Interviewer: One tryptophan stands out in this binding site, on a strand among greasy and acidic neighbours. The target is an (S)-ureidoglycine aminohydrolase cupin domain-containing protein, and the binder is a 73-residue miniprotein. Here are both starting sequences.

Target: MNNTTALTSAADADERWEPFVHEGVQVGEVHWLSQEIRDSGPVVSGLWRISAEAGAQLPYAVAGTEMFQVLEGEAVLEQVDGTSIKLVPGVIISLPDGYTATWRTSSDFKKFFVVA
Starting binder: QRLSDEELVEQVRRLAKRMLERPPSERRFRSYLSIIRMMMGNASEEVKREIEEMLERLERRYEELMRERRRRR

The two are predicted to dock like this:
């Protein structure tokens, strides 16, 4: 039985960062804060980080609703219509189910996220 | 905290049963599967195979159920 202790970002020592894998390919690292499958569907939260090199250009697609706050670094979501959203520390954004864009980061990046 | 492999398998099985009893919309169904695939990324290879097999069966059953609903309409 695992200990059911509340977690904070201060408890995210290096051993808690794991590869974040999408379709068999590592895309950054994740530090999971919670994972639950409720009657209304799965709900997950955690921290995600990626280096400037690995995150230079990624396809970004959201399944469920994603909300996140930028903690470190900067990135841009380039939208199909030619507009873009600048992501800097402190920004909070909500992305709807089915949202797609091109993710570009110019720096090592970290965010807190929830997907439901 | 990440679910243990055992907890994840059990919770996926429970959700799969519920989805066949009260099927969500196709969009919601796809989102649930995508999030589950995200959750299992660090599970053992054995558990990933087990969950993927469950999801593939679920997809087939969901498609059959939705086809039957369309024919009855």
């Amino acid at each position: 039985m695992n200990n059911t202790t509340a977690l904070t970002s201060a408890a995210d020592a290096d051993e808690r960062w794991e590869p974040f894998v999408h379709e068999g390919v590592q895309v950054g690292e994740v530090h999971w804060l919670s994972q639950e499958i409720r009657d209304s569907g799965p709900v997950v939260s955690g921290l995600w980080r990626i280096s400037a090199e690995a995150g230079a250009q990624l396809p970004y697609a959201v399944a469920g609703t994603e909300m996140f706050q930028v903690l470190e670094g900067e990135a841009v979501l380039e939208q199909v219509d030619g507009t873009s959203i600048k992501l800097v520390p402190g920004v909070i954004i909500s992305l709807p189910d089915g949202y797609t864009a091109t993710w570009r980061t110019s720096s090592d990046f970290k965010k807190f996220f929830v997907v439901a | 905290q990440r679910l243990s492999d055992e907890e994840l398998v059990e919770q996926v099985r429970r959700l799969a049963k519920r989805m066949l009893e009260r099927p969500p919309s196709e969009r919601r169904f796809r989102s649930y599967l995508s999030i589950i695939r995200m959750m299992m990324g660090n599970a053992s290879e054995e558990v990933k195979r087990e969950i993927e097999e469950m999801l593939e069966r679920l997809e087939r059953r969901y498609e059959e159920l939705m086809r039957e609903r369309r024919r009855r309409r």

What meets that tryptophan, and how far can we trust the picture?

Designer: It is the target's Trp32, and the binder's Arg2 and Met38 both lie against it. The binder's first loop runs along the target's Trp32 to Gln35, helix 1 covers Ile37 and Asp39, and helix 2 reaches Pro42, Val44, Ala63 and Asp97. Structures and binding effects alike are model predictions here, so experiments may disagree.

Interviewer: Leu15 sits on helix 1, against the target's Ile37. Does the L15D variant bind more tightly or more loosely than the parent, our running best?

Designer: Much more loosely, by prediction, so the parent stays. Leu15 packs against the target's Ile37, while Asp15 hardly reaches it. The binder's Gln11 also loses its hydrogen bond to Ile37's backbone, and Tyr32 loses its contacts with Ser40 and Gly41. A short, charged side chain is probably a poor partner for greasy Ile37.

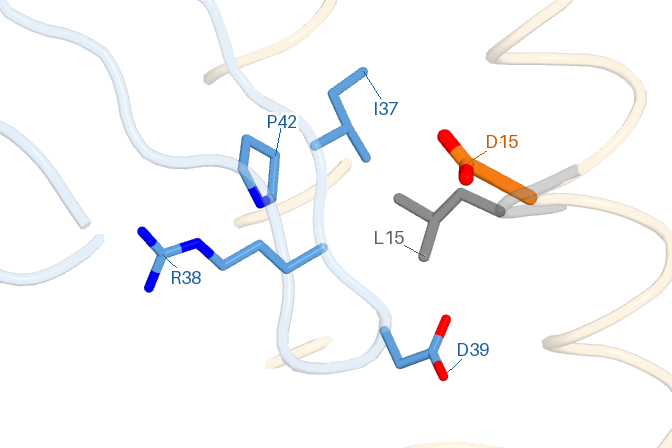
L15D in close-up, with the old side chain gray, the new one orange, and the target's Ile37, Arg38, Asp39 and Pro42 blue. Throughout, dashed lines are the polar contacts of just the one model drawn; a bond that most other predictions lack is treated as absent in the text.

Interviewer: Now Ser31, on helix 2 beside the target's Ala63 and Asp97. True or false: with S31Q, the binder no longer binds as well as the parent?

Designer: True; the prediction is weaker binding, and the parent is kept. Gln31 still hydrogen-bonds to the target's Asp97 and touches more than Ser31 does, adding Gly64 and Asp97 to Ala63. The listed contacts don't account for the drop, though the longer side chain may simply fit less well here.

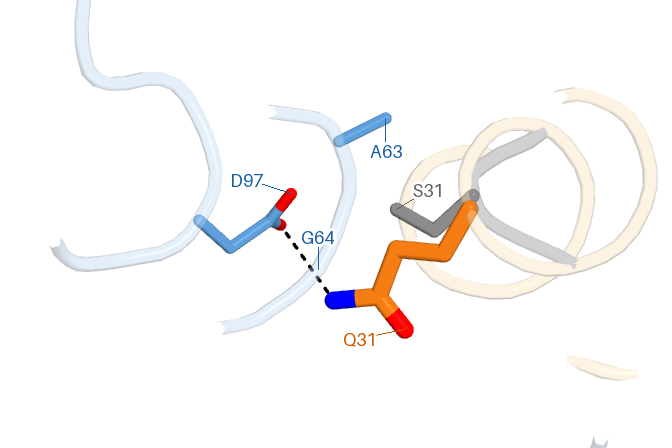
S31Q in close-up, with the target's Ala63, Gly64 and Asp97.

Interviewer: The same position again, with S31A. Is binding up, down or flat?

Designer: Flat, as modelled, so the parent doesn't change. Ala31 still rests on the target's Ala63 but gives up the hydrogen bond to Asp97. That bond probably contributes little on balance.

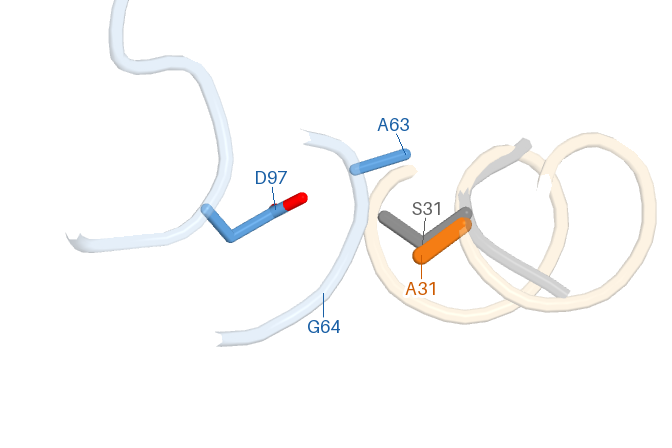
S31A in close-up, with the target's Ala63, Gly64 and Asp97.

Interviewer: Next, two changes together: I35V, on helix 2 against the target's Pro42, Val44 and Val115, and N42D, in the loop after that helix, near Glu18. Tighter or looser than the parent?

Designer: Far looser, the model predicts, and neither change is carried forward. Val35 keeps the target's Pro42 and Val44 but loses Val115. Asn42 packs on the target's Glu18 and hydrogen-bonds to Pro19's backbone; Asp42 instead puts a negative charge close to Glu18. Repulsion there may hurt, but the two changes can't be separated.

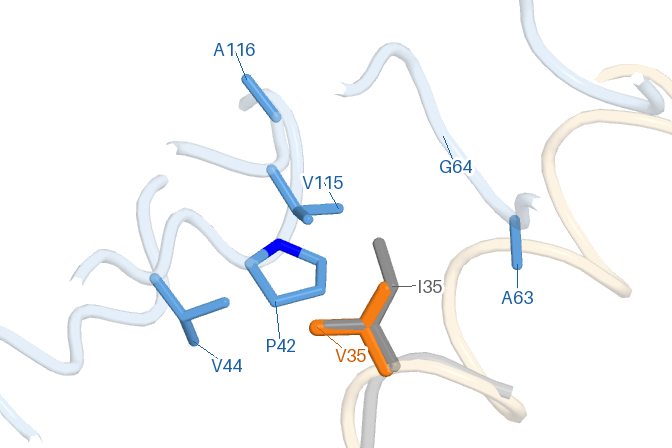
I35V in close-up, with the target's Pro42, Val44, Ala63, Gly64, Val115 and Ala116.

Interviewer: Another pair: Q11I, on helix 1 by the target's Ile37, and N42A, back in that loop. True or false: the binder no longer binds as well as the parent?

Designer: True, and the predicted loss is large; the parent stands. Ile11 still packs on the target's Ile37, without Gln11's hydrogen bond to its backbone. Ala42 still touches Glu18 but loses the bond to Pro19. Arg2 and Arg18 also lose packing, on the target's Gln35 and Asp39. Swapping polar side chains for greasy ones may be the trouble, but which swap matters is unclear.

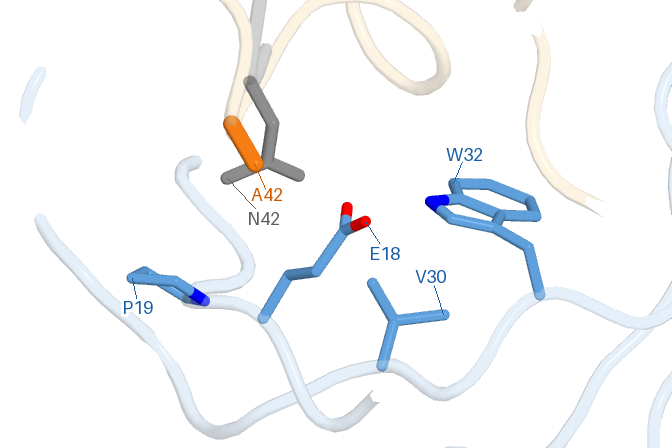
N42A in close-up, with the target's Glu18, Pro19, Val30 and Trp32.

Interviewer: Now Q1N, at the very start of the binder, with I36R on helix 2. Up, down or flat?

Designer: Down, and by a wide margin in the prediction, so the parent is unchanged. In the parent, Gln1 pairs backbone to backbone with the target's Trp32 and Leu33, while Ile36 only grazes Ile37. The variant's interface isn't predicted with confidence at either position, so the contacts can't say why it fares badly.

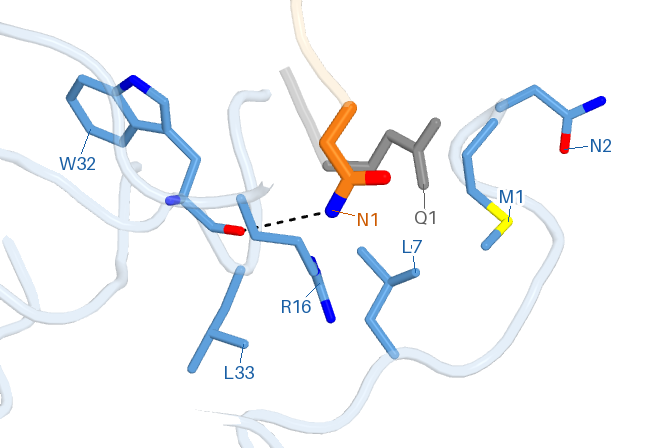
Q1N in close-up, with the target's Met1, Asn2, Leu7, Arg16, Trp32 and Leu33.

Interviewer: Q11V comes alone, again at the helix 1 position facing the target's Ile37. Tighter or looser than the parent?

Designer: Looser, according to the model, and the parent is retained. Val11 packs on the target's Ile37 as Gln11 does, but can't make the hydrogen bond to its backbone. A branched, greasy side chain perhaps suits this spot poorly.

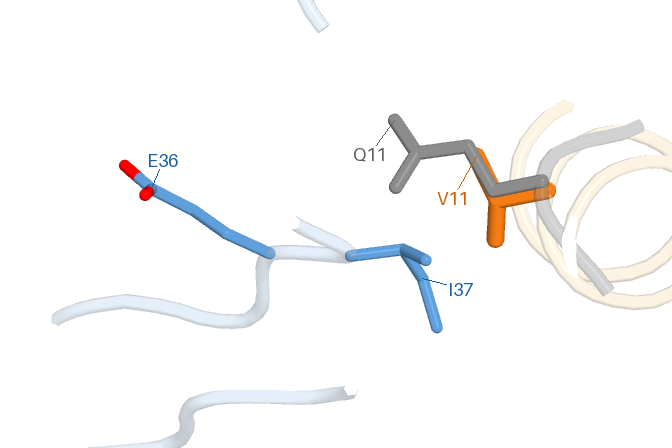
Q11V in close-up, with the target's Glu36 and Ile37.

Interviewer: Two changes at the far end of helix 2 and just beyond: M38Q, near the target's Phe20 and Trp32, and N42G, near Glu18. True or false: the binder no longer binds as well as the parent?

Designer: False; it is predicted to bind better, and this variant becomes the parent. Gln38 stays on the target's Phe20, leaves Trp32 and gains a hydrogen bond to His22. Gly42 trades the bond to Pro19 for one from its own backbone to Glu18. Arg27's salt bridge with Asp97 disappears. A polar partner for His22 may help, but the pair shares the credit.

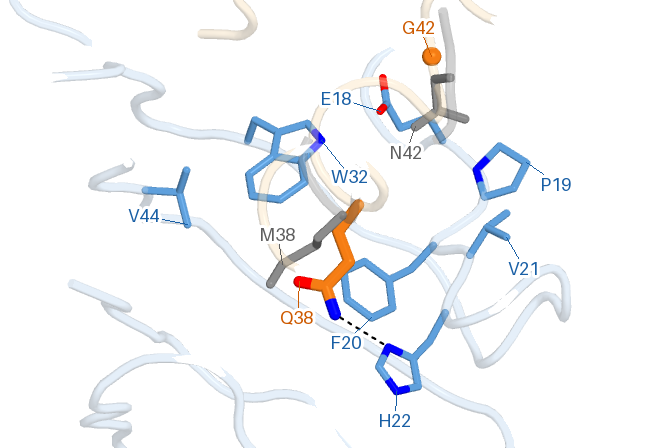
M38Q and N42G in close-up, with the target's Glu18, Pro19, Phe20, Val21, His22, Trp32 and Val44.

Interviewer: From this new parent, S31Y, by the target's Ala63 and Asp97, is combined with Q38I, by Phe20 and His22. Up, down or flat?

Designer: Down, a large predicted drop, so the parent remains. Tyr31 packs on the target's Ala63 and Val115 and hydrogen-bonds to Ala63's backbone, but leaves Asp97. Ile38 regains Trp32 and loses His22. Arg27 and Arg28 gain salt bridges with Asp97, yet Arg2 comes off Trp32 and Ile35 off Val44. The bulk of Tyr31 may disturb its neighbours, though Q38I could be equally to blame.

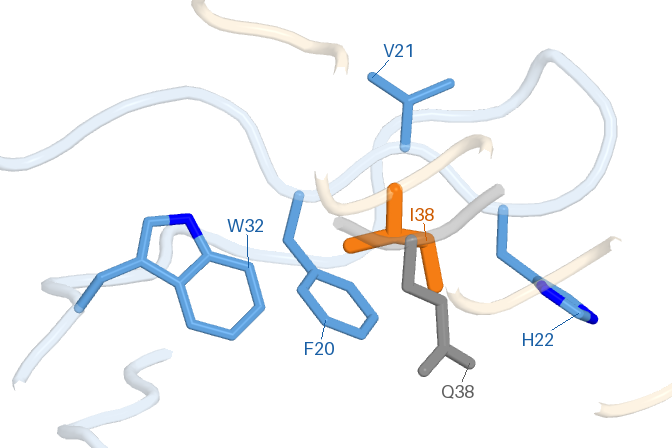
Q38I in close-up, with the target's Phe20, Val21, His22 and Trp32.

Interviewer: A43R is in the loop after helix 2, where Ala43 has no steady contact with the target. Tighter or looser than the parent?

Designer: Neither; the two are predicted to bind about equally, and the parent stays in place. Arg43 hydrogen-bonds to the target's Gln35, while Gln1's backbone gains a bond with Gln35 and loses one with Trp32. The gains and the loss may roughly cancel.

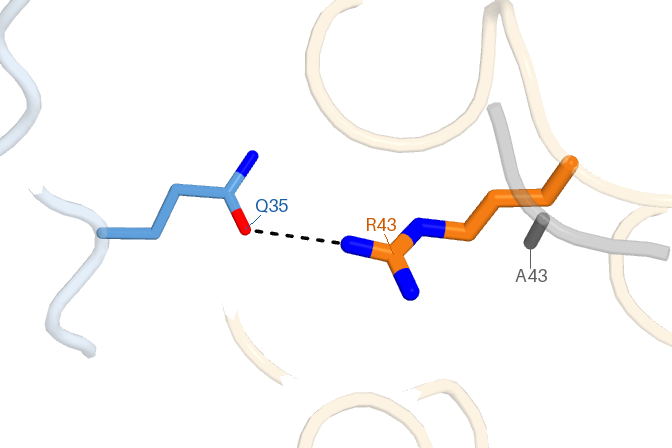
A43R in close-up, with the target's Gln35.

Interviewer: Now S31L, by the target's Ala63 and Asp97, together with I36A, at the edge of Ile37 and Pro42. True or false: the binder no longer binds as well as the parent?

Designer: True; binding is expected to be far weaker, and the parent is kept. Leu31 can't keep Ser31's hydrogen bond to the target's Asp97, but S31A loses that bond too without a predicted penalty. With the variant's interface uncertain at both positions, the contacts leave this result unexplained.

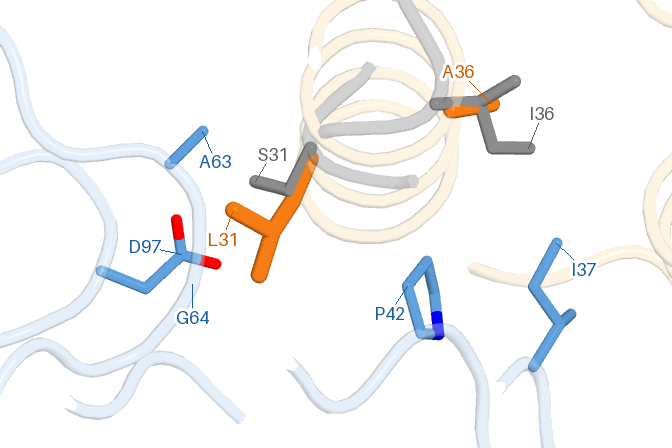
S31L and I36A, laid onto the earlier design's pose, with the target's Ile37, Pro42, Ala63, Gly64 and Asp97.

Interviewer: Back to the first loop and our tryptophan. R2Y replaces the arginine that lies on the target's Trp32 and Gln35 and pairs with Glu18. Up, down or flat?

Designer: Down, and steeply, in the model's view; Arg2 stays. Tyr2 packs on the target's Leu7, Leu33, Ser34 and Gln35, but abandons Trp32 and the salt bridge with Glu18. Gln1's backbone loses Trp32 as well. An uncharged ring can't replace arginine's attraction to Glu18, which is a likely part of the cost.

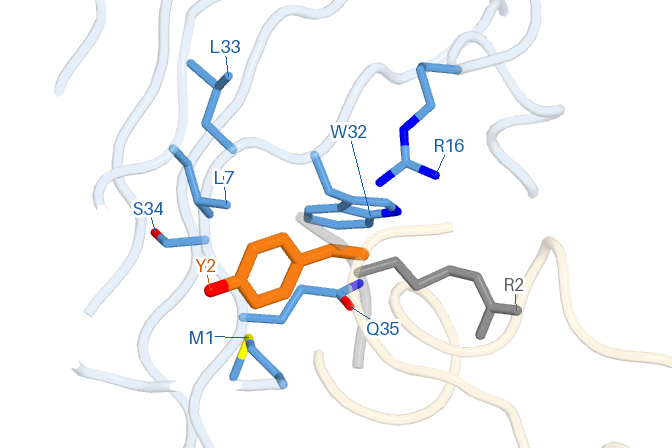
R2Y in close-up, with the target's Met1, Leu7, Arg16, Trp32, Leu33, Ser34 and Gln35.

Interviewer: L3T, in the first loop by the target's Gln35, is paired with R18W, on helix 1 by Asp39. Tighter or looser than the parent?

Designer: Much looser, by prediction, so the parent holds. In the parent, Leu3 packs on the target's Gln35 and bonds to it through its backbone, and Arg18 forms a salt bridge with Asp39. Neither new residue is placed with confidence. Tryptophan has no charge to offer Asp39, which may matter, but L3T could contribute as much.

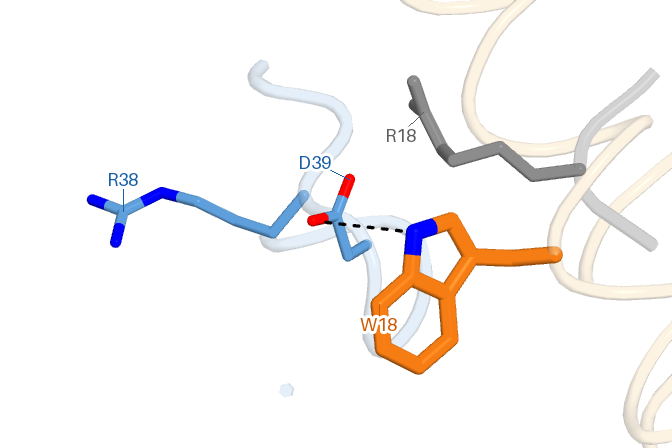
R18W in close-up, with the target's Arg38 and Asp39.

Interviewer: M39I is on helix 2, where Met39 covers the target's Gln35, Ile37 and Val44. True or false: the binder no longer binds as well as the parent?

Designer: False; it is predicted to bind just as well, though with no gain that would replace the parent. Ile39 keeps the target's Ile37 and Val44 but loses Gln35, including the bond from Met39's backbone. Leu3 picks up Ile37 and Leu15 picks up Asp39. One greasy side chain probably does the other's work here.

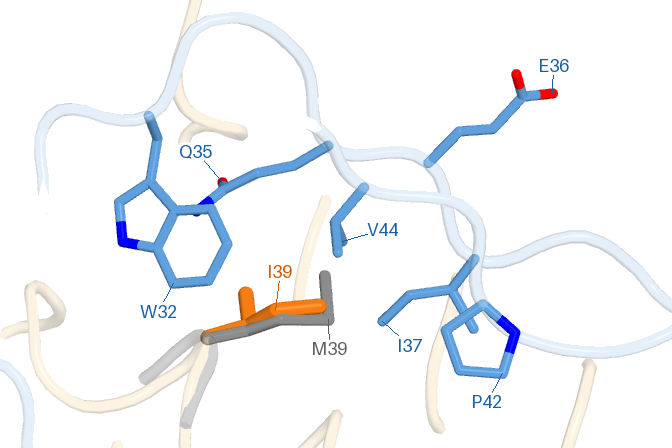
M39I in close-up, with the target's Trp32, Gln35, Glu36, Ile37, Pro42 and Val44.

Interviewer: Q1K, at the chain start by the target's Trp32 and Leu33, joins L15K, on helix 1 over Ile37. Up, down or flat?

Designer: Flat, the model suggests, and the parent carries on. Lys1 keeps its backbone pairing with the target's Leu33 but not with Trp32. Lys15 still packs on Ile37 and adds a hydrogen bond to Asp39's backbone. Lysine's long chain can probably cover Ile37 where aspartate can't, though one change could be masking the other.

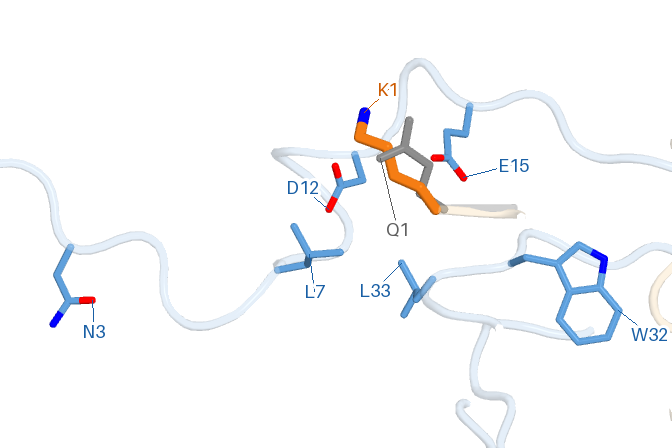
Q1K in close-up, with the target's Asn3, Leu7, Asp12, Glu15, Trp32 and Leu33.

Interviewer: Q11G removes the side chain facing the target's Ile37 altogether. Tighter or looser than the parent?

Designer: Tighter, by prediction, and this variant becomes the parent. Gly11 hardly touches the target's Ile37, and the hydrogen bond to its backbone is gone. Meanwhile Leu3 packs on Ile37, Leu15 on Asp39 and Tyr32 on Ser40. Removing the side chain may let those neighbours settle closer. Glycine often loosens a helix, so this result deserves some caution.

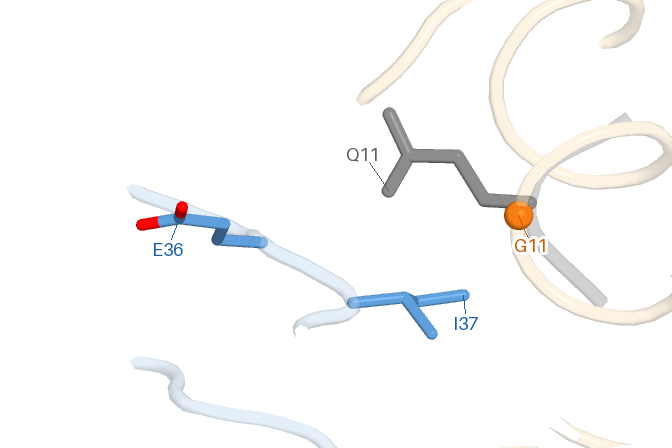
Q11G in close-up, with the target's Glu36 and Ile37.

Interviewer: With glycine now at position 11, Q1R returns to the chain start, by the target's Trp32 and Leu33. True or false: the binder no longer binds as well as the parent?

Designer: False; predicted binding is about the same, and Gln1 stays. Arg1 keeps the backbone pairing with the target's Leu33 and loses the one with Trp32. Since the backbone makes these bonds, the side chain may matter little.

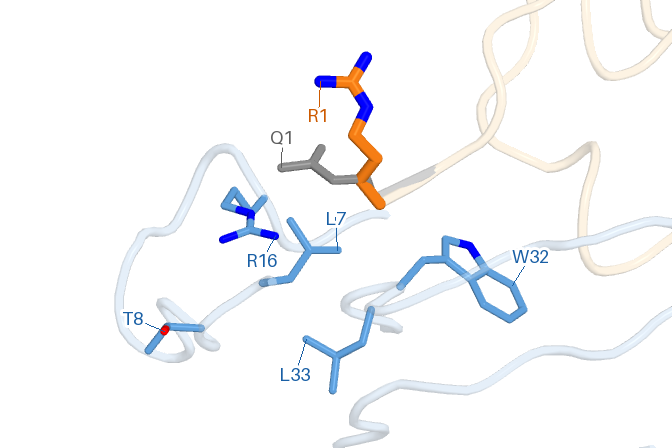
Q1R in close-up, with the target's Leu7, Thr8, Arg16, Trp32 and Leu33.

Interviewer: V12N and R18Q are both on helix 1, the first at the edge of the target's Ile37, the second at Asp39. Up, down or flat?

Designer: Down, as computed, so neither is adopted. Asn12 grazes the target's Ile37 just as Val12 does. Gln18 still packs on Asp39 and hydrogen-bonds to its backbone, but the salt bridge is gone. Arg28 and Ile36 gain contacts, while Tyr32 slips off Ser40. The lost charge pairing is a plausible cause, though V12N isn't ruled out.

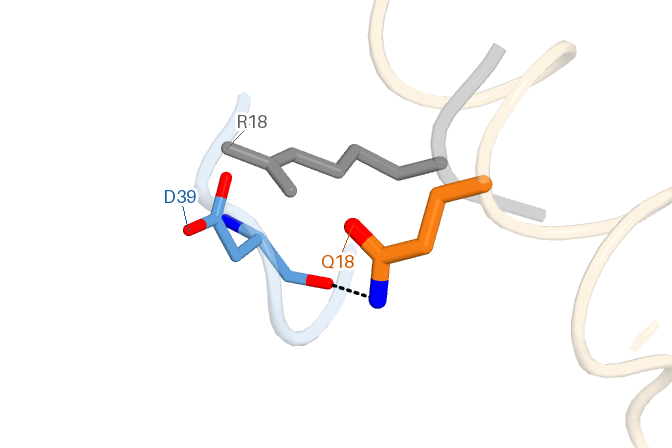
R18Q in close-up, with the target's Asp39.

Interviewer: So which design stands at the end?

Designer: The one carrying M38Q, N42G and Q11G, predicted to bind far better than the starting binder.

Final binder: QRLSDEELVEGVRRLAKRMLERPPSERRFRSYLSIIRQMMGGASEEVKREIEEMLERLERRYEELMRERRRRR

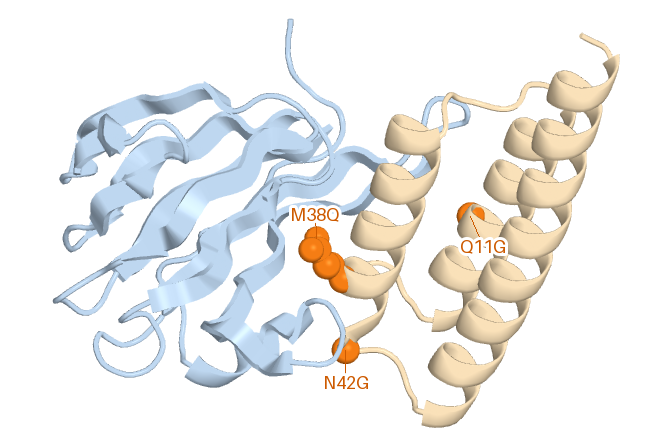
The whole final complex, target pale blue and binder pale orange, with the side chains that differ from the start as orange spheres.

Interviewer: And what does this target want from a binder?

Designer: The predictions favor a greasy centre with charge at its edges. Over the target's Ile37, Pro42 and Val44, they favor Leu15, Ile35 and Met39. Isoleucine also serves at 39, and lysine seems tolerated at 15, but aspartate there is costly.

Positive charge suits the acidic spots. Arg18 and Arg14 both pair with the target's Asp39, and losing Arg18 goes with weaker binding each time, always alongside another change. Arg2 is worth keeping against Trp32, even though its salt bridge with Glu18 is absent from the final model.

Near the target's Ala63 and Asp97, position 31 wants something small: serine and alanine rank alike, glutamine does worse, and tyrosine and leucine fail in company with other changes. Position 11 favors glycine over valine. Glutamine at 38, reaching His22, and glycine at 42, bonding to Glu18 through its backbone, look good as a pair. Aspartate at 42 risks repelling Glu18.

At the chain start, the backbone pairing with Trp32 and Leu33 seems to count for more than the side chain, since arginine there changes little. Q1N does badly, but only alongside I36R, so that doubt stays open.